Side-chain changes in a minibinder against a Thiomonas DUF2383 protein

The target was a DUF2383 domain-containing protein from Thiomonas.

Target sequence: MPSRSTDPLQALKTMLDDARKAYLDTLQACDRAVRRGDDSALDALQRDAANRFAVLQHLAQQWPLRAARHTPWTMPDPAAHPSAKQPPHQ

Starting binder: MSSKELYIEQLLTWLEIVKEYIVAIKAGYIRVRGKKDSSSPYFDGYISREEIRKLIELARSQLSYASEEKRKKILEIIEFLENFLKEVEAND

This is the structural model for those sequences.
Amino acid sequence: MPSRSTDPLQALKTMLDDARKAYLDTLQACDRAVRRGDDSALDALQRDAANRFAVLQHLAQQWPLRAARHTPWTMPDPAAHPSAKQPPHQ
Amino acid sequence: MSSKELYIEQLLTWLEIVKEYIVAIKAGYIRVRGKKDSSSPYFDGYISREEIRKLIELARSQLSYASEEKRKKILEIIEFLENFLKEVEAND
């Protein structure tokens, strides 16, 4: 029997991925409307883009920064960075 | 503000957000994990290489419509994203 438990963090990641894809799709449609000079379509698409961006911002704000400490992410310490042997890239 | 100008503002805002996310990855805040599921090279699947490539295409498409100030910012972010993709692909 597959697990039915829905990890709230995994659910949020899925919603963020979906919202990000939808926003990008809308930006692509805006690009096409700009390129064909369709100002009426662009007005409608820009309203959609603003709404989708607001959804994305809302979801991103729910992402707990401290949850990153429960993942295998490395917690960086910029002051202790071992880059003394690697020249900075300019 | 016209719809075209508003679109360029939204695109630039998103480009800056993606750049800051990649800076966090390079500083070691976020690791890429895709060993079992190779459909996404990023941990948690927030941003894929395909999404970055699509963003670069959109940014280049809008360069001729952007103001000089915004065009310089867009070009800087395009260069950053292209360099990041080269680094990732070199480590494949």

Nothing was tested at the bench, and every structure and effect on binding below is a model's prediction.

The first variant, S61M, reduced predicted binding sharply. S61, in the binder's second helix, had formed a hydrogen bond with target D31, and with methionine there the binder could not be placed reliably. The longer side chain has no hydroxyl to offer the carboxylate and may also have crowded it. The starting design remained the template, the best design so far and the basis for the next mutation.

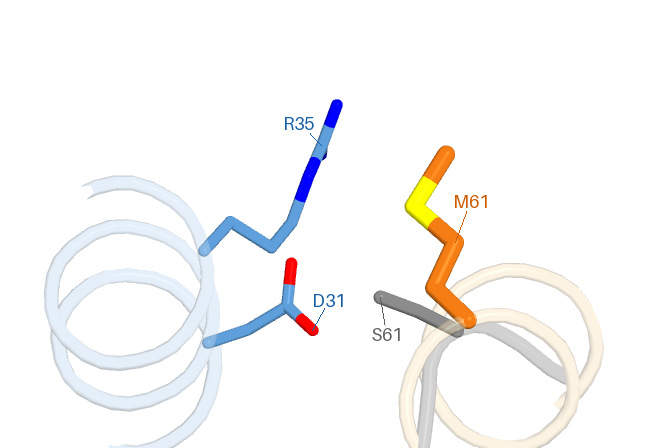
S61M near target D31 and R35, with the old side chain in gray, the new one in orange and target residues in blue. These views use one predicted model apiece and draw its polar contacts as dashes; the description keeps to bonds found in a majority of the models.

R33Q left predicted binding essentially unchanged and was not kept. Neither arginine nor glutamine at this binder loop position touched the target consistently. The pose shifted and binder S3 gained a backbone hydrogen bond with target Q46, to no evident benefit.

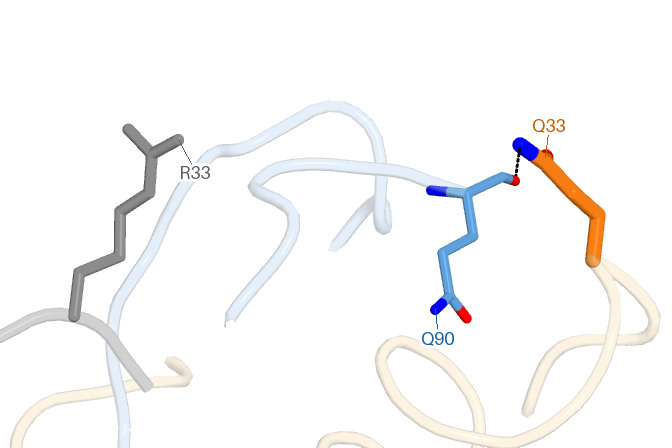
R33Q, shown with target Q90.

With S3E, the modelled interface deteriorated severely. S3, in the binder's first helix, had rested against target L42 and hydrogen-bonded to D43. Glutamate made no lasting contact, and the binder took a different pose. Repulsion between the new carboxylate and D43 is a plausible cause.

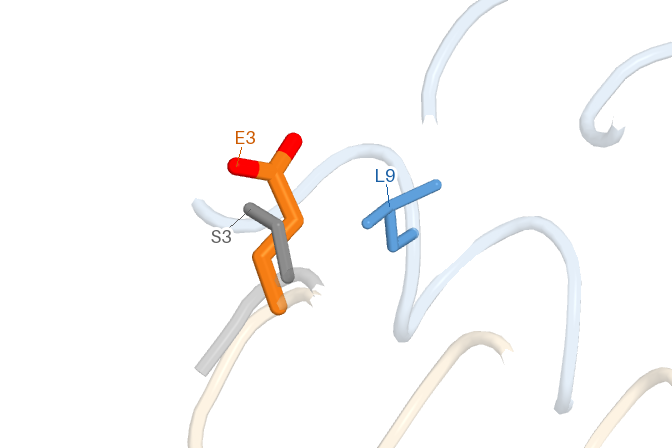
S3E, shown with target L9.

G28A underperformed the template in silico. The loop glycine had only grazed target W73, and alanine held no contact. In a shifted pose, binder Y7 reached target L42 while binder K54 lost target L24. Glycine allows backbone angles that alanine disfavors, which may have mattered, but the contacts give no clear explanation.

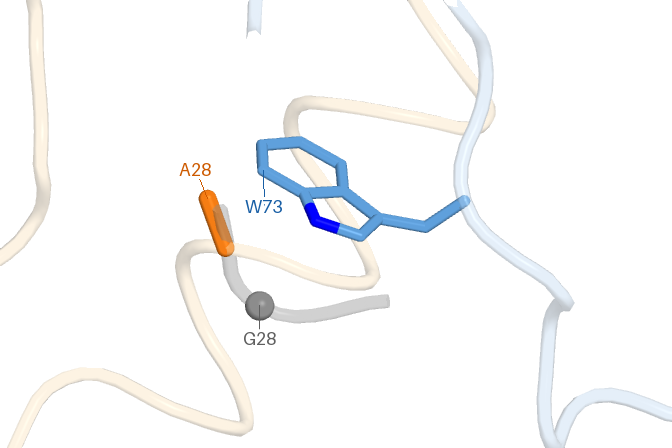
G28A beside target W73.

Y7R was far inferior by the score. In the first helix, the tyrosine had lain against target L27, C30 and D31 and hydrogen-bonded to the backbone of L27. The arginine variant had no dependable placement. Although arginine might seem suited to the acidic D31, the site probably needed a flat ring with a well-positioned hydroxyl.

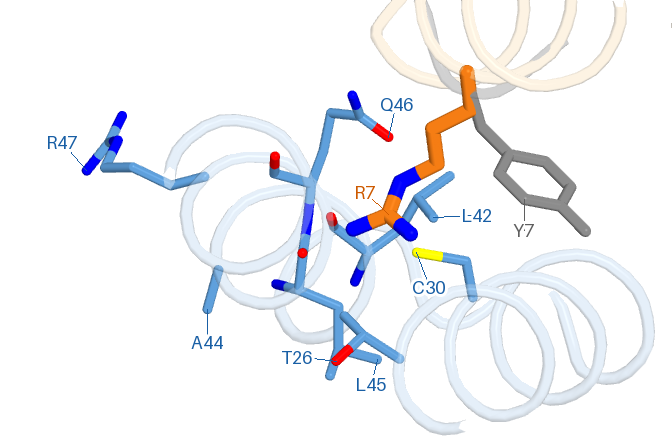
Y7R among target residues including C30, L42, L45 and Q46.

L58I improved predicted binding and became the template. The leucine, in the second helix, had touched target L27, Q28 and D31. Isoleucine kept Q28 and D31 but gave up L27, and as the pose shifted, binder S3 gained a backbone hydrogen bond with target Q46. That bond had also appeared with R33Q without helping, so the likelier reason is that a side chain branching closer to the backbone let the helix sit more comfortably.

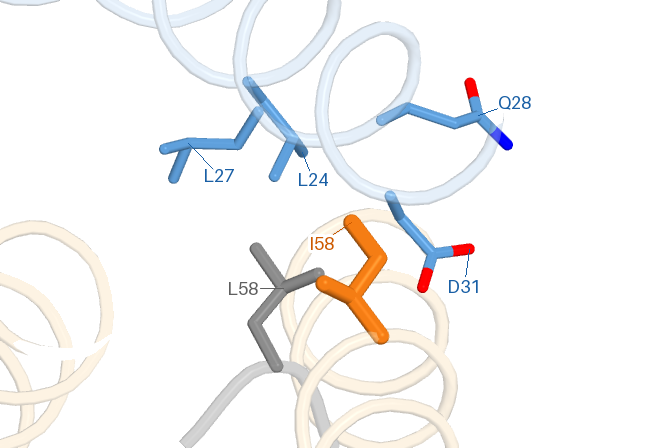
L58I with target L24, L27, Q28 and D31.

Predicted binding fell steeply with T13V. In the template, this first-helix threonine made only marginal contact with target F53. Valine instead met M75 and P76 in a target loop, and the bond from the backbone of binder S3 to target Q46 disappeared. Exchanging a hydroxyl for a methyl may have favored a less suitable arrangement of that loop, though the contacts hardly account for so large a loss.

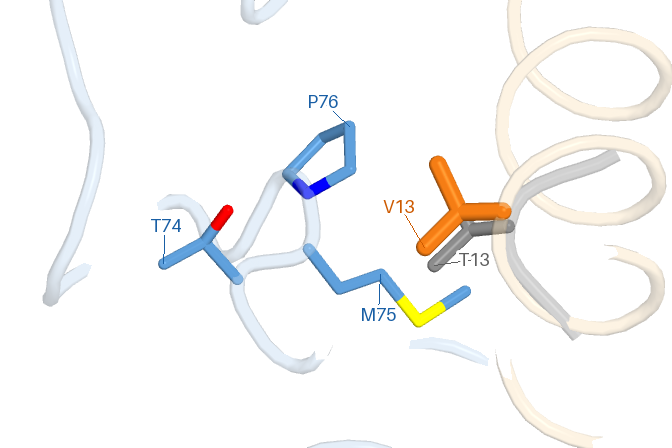
T13V with target T74, M75 and P76.

W14Y outperformed the template in silico and replaced it. Tryptophan, in the first helix, had spanned target R20, Y23, L27, F53 and L56, whereas tyrosine touched only Y23 and L27 in an adjusted pose. The smaller ring may have let the partners settle together with less strain. More extensive contact had not meant a better predicted fit.

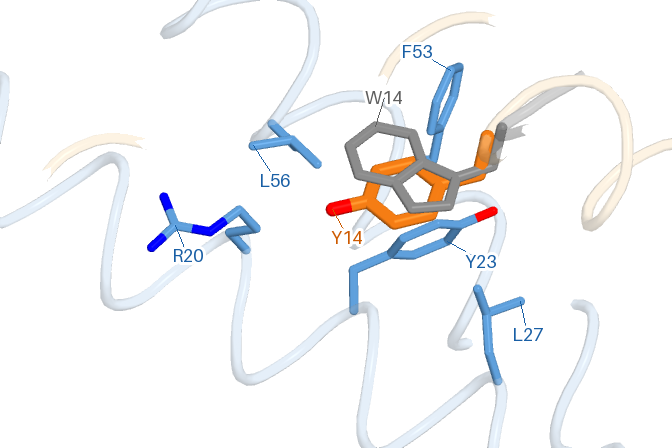
W14Y with target R20, Y23, L27, F53 and L56.

I47G made no appreciable difference to predicted binding. The loop isoleucine had leaned on target R20, which glycine only brushed after the pose moved. That nonpolar contact appeared dispensable, but removing it gained nothing and isoleucine stayed.

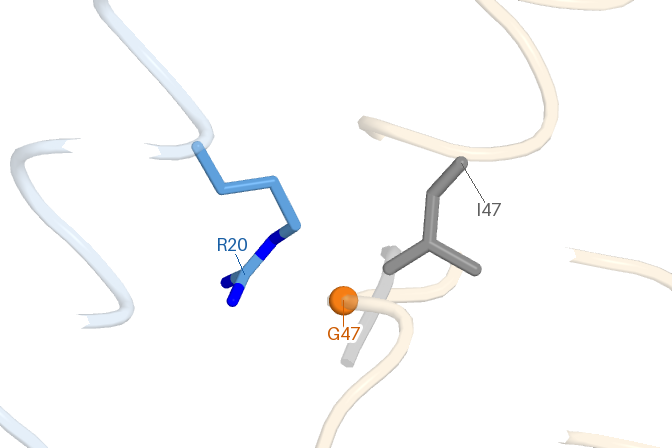
I47G beside target R20.

The modelled interface deteriorated greatly with S61L. The serine's hydrogen bond to target D31 was lost, and no reliable binding arrangement emerged. Leucine and methionine are both larger and less polar than serine, so together they suggested a need for a small polar residue without separating size from polarity.

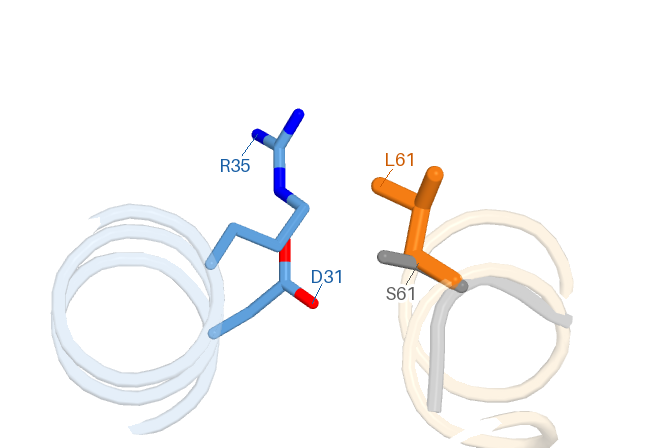
S61L near target D31 and R35.

Q62N also reduced predicted binding drastically. The second-helix glutamine had hydrogen-bonded to target D31 and touched V34, while the asparagine variant could not be positioned with confidence. Asparagine carries the same amide on a chain one methylene shorter, so reach was probably what it lacked.

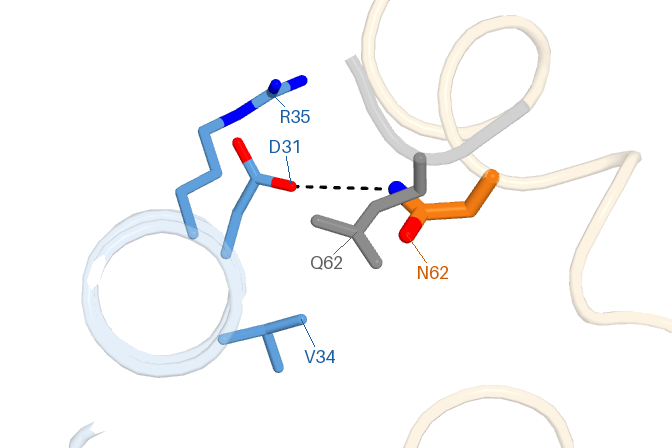
Q62N with target D31, V34 and R35.

Q10R was superior by the score and was carried forward as the template. Glutamine in the first helix had just skimmed target Y23, Q46 and A49. Arginine lay against Y23, L27 and A49, hydrogen-bonded to Q46 and formed a salt bridge with D77. Its long stem and charged tip seemed well matched to a nonpolar patch bordered by polar groups. The pose also shifted, bringing binder I17 against target P72 and M75 and binder Y21 against P72, while binder Q62 lost target V34.

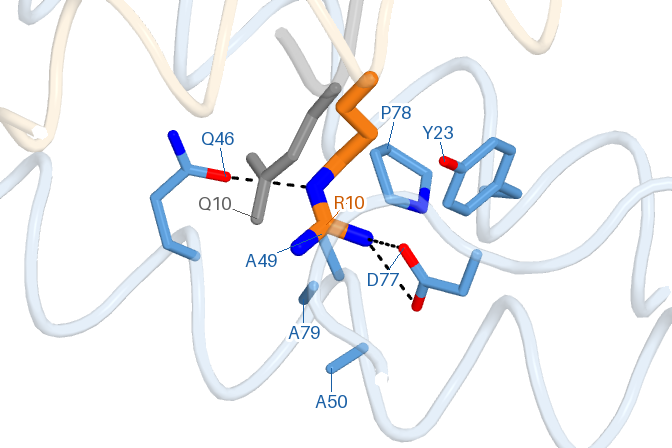
Q10R among target residues including Y23, Q46, A49 and D77.

Predicted binding was about the same after E16V, which was not adopted. Neither residue at this first-helix position engaged the target steadily, consistent with the small effect of removing the charge.

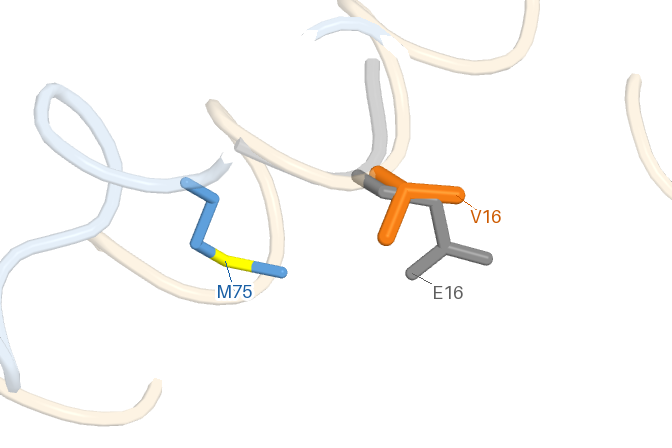
E16V, shown with target M75.

Y46R performed on a par with the template in silico and was set aside. The loop tyrosine had made a backbone hydrogen bond with target R20, and had both rested on and hydrogen-bonded to target W63. Arginine only glanced off R20, P72, W73 and T74, and in the shifted pose binder I17 lost target P72 and M75. The contacts do not explain why these losses cost so little.

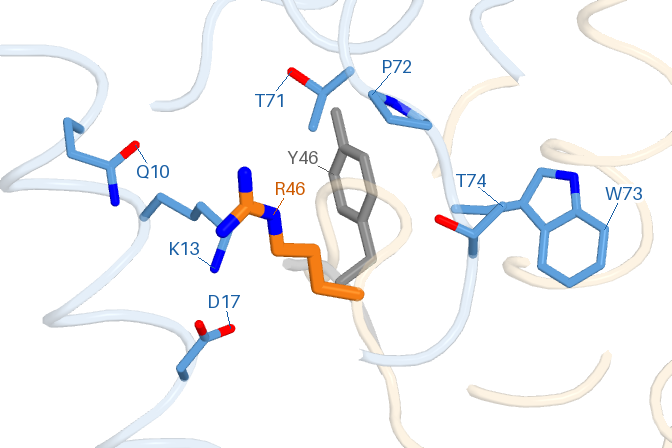
Y46R among target residues including P72, W73 and T74.

Y46E likewise left predicted binding unchanged, and tyrosine was retained. Glutamate preserved the backbone bond to target R20 and both kinds of contact with W63, although binder Y21 lost target P72. Since aromatic, basic and acidic residues fared alike, the position appeared tolerant.

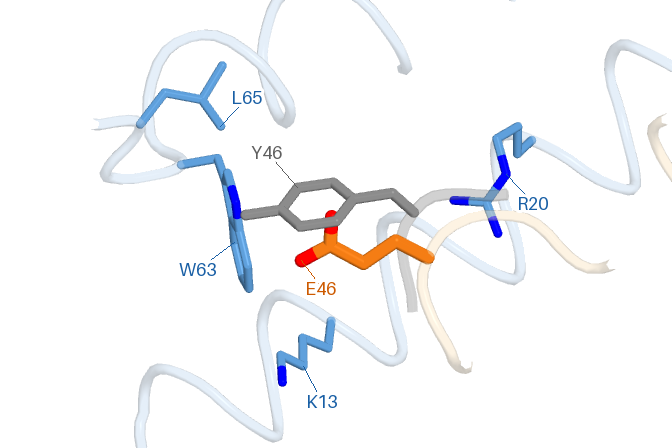
Y46E with target K13, R20, W63 and L65.

With E20N, the modelled interface neither improved nor deteriorated noticeably, and the template stood. The first-helix glutamate had touched target P72 and M75, and the shorter asparagine kept only P72 as the pose shifted. Neither the charge nor the reach to M75 seemed essential.

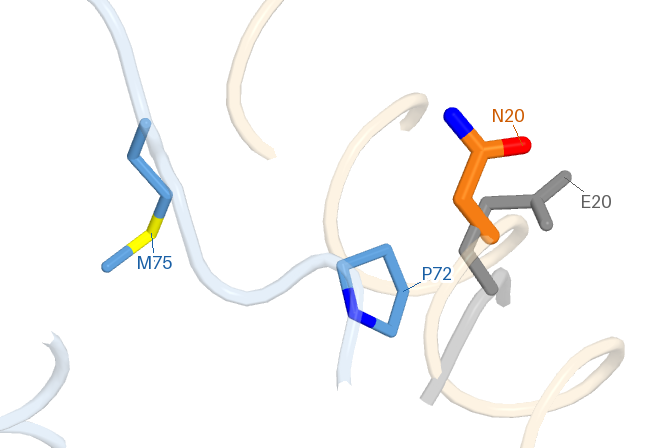
E20N with target P72 and M75.

The best design overall carried Q10R/W14Y/L58I. It was far superior to the starting binder by the score, and its interface was predicted with confidence.

Final binder: MSSKELYIERLLTYLEIVKEYIVAIKAGYIRVRGKKDSSSPYFDGYISREEIRKLIEIARSQLSYASEEKRKKILEIIEFLENFLKEVEAND

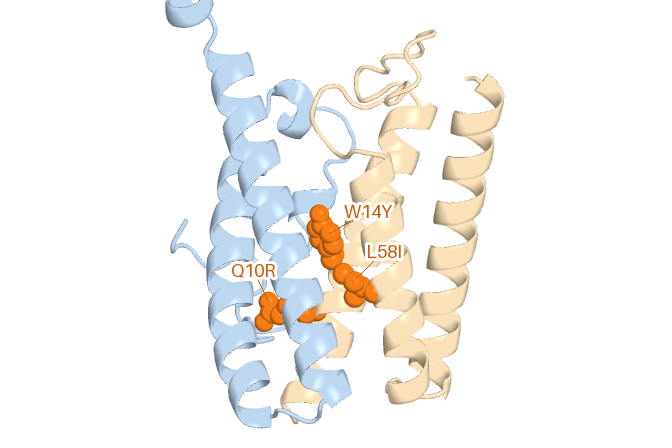
The final complex, with the target in pale blue, the binder in pale orange and the side chains that differ from the start as orange spheres.

The predictions favored a binder that met target D31 with precisely sized polar groups, namely serine at 61 and glutamine at 62, alongside tyrosine at 7 and isoleucine rather than leucine at 58. Against target Y23 and L27 they favored tyrosine over tryptophan at binder position 14, together with arginine at 10, which also reached target Q46 and D77. Serine at binder position 3 suited target L42 and D43, and threonine at 13 and glycine at 28 were best left alone.

The changes to avoid, by these predictions, were a bulky nonpolar residue at binder position 61, a shorter amide at 62, arginine in place of the ring at 7, an acid at 3, valine at 13 and alanine at 28. Binder positions 16, 20, 33, 46 and 47 tolerated the substitutions tried, with no predicted gain.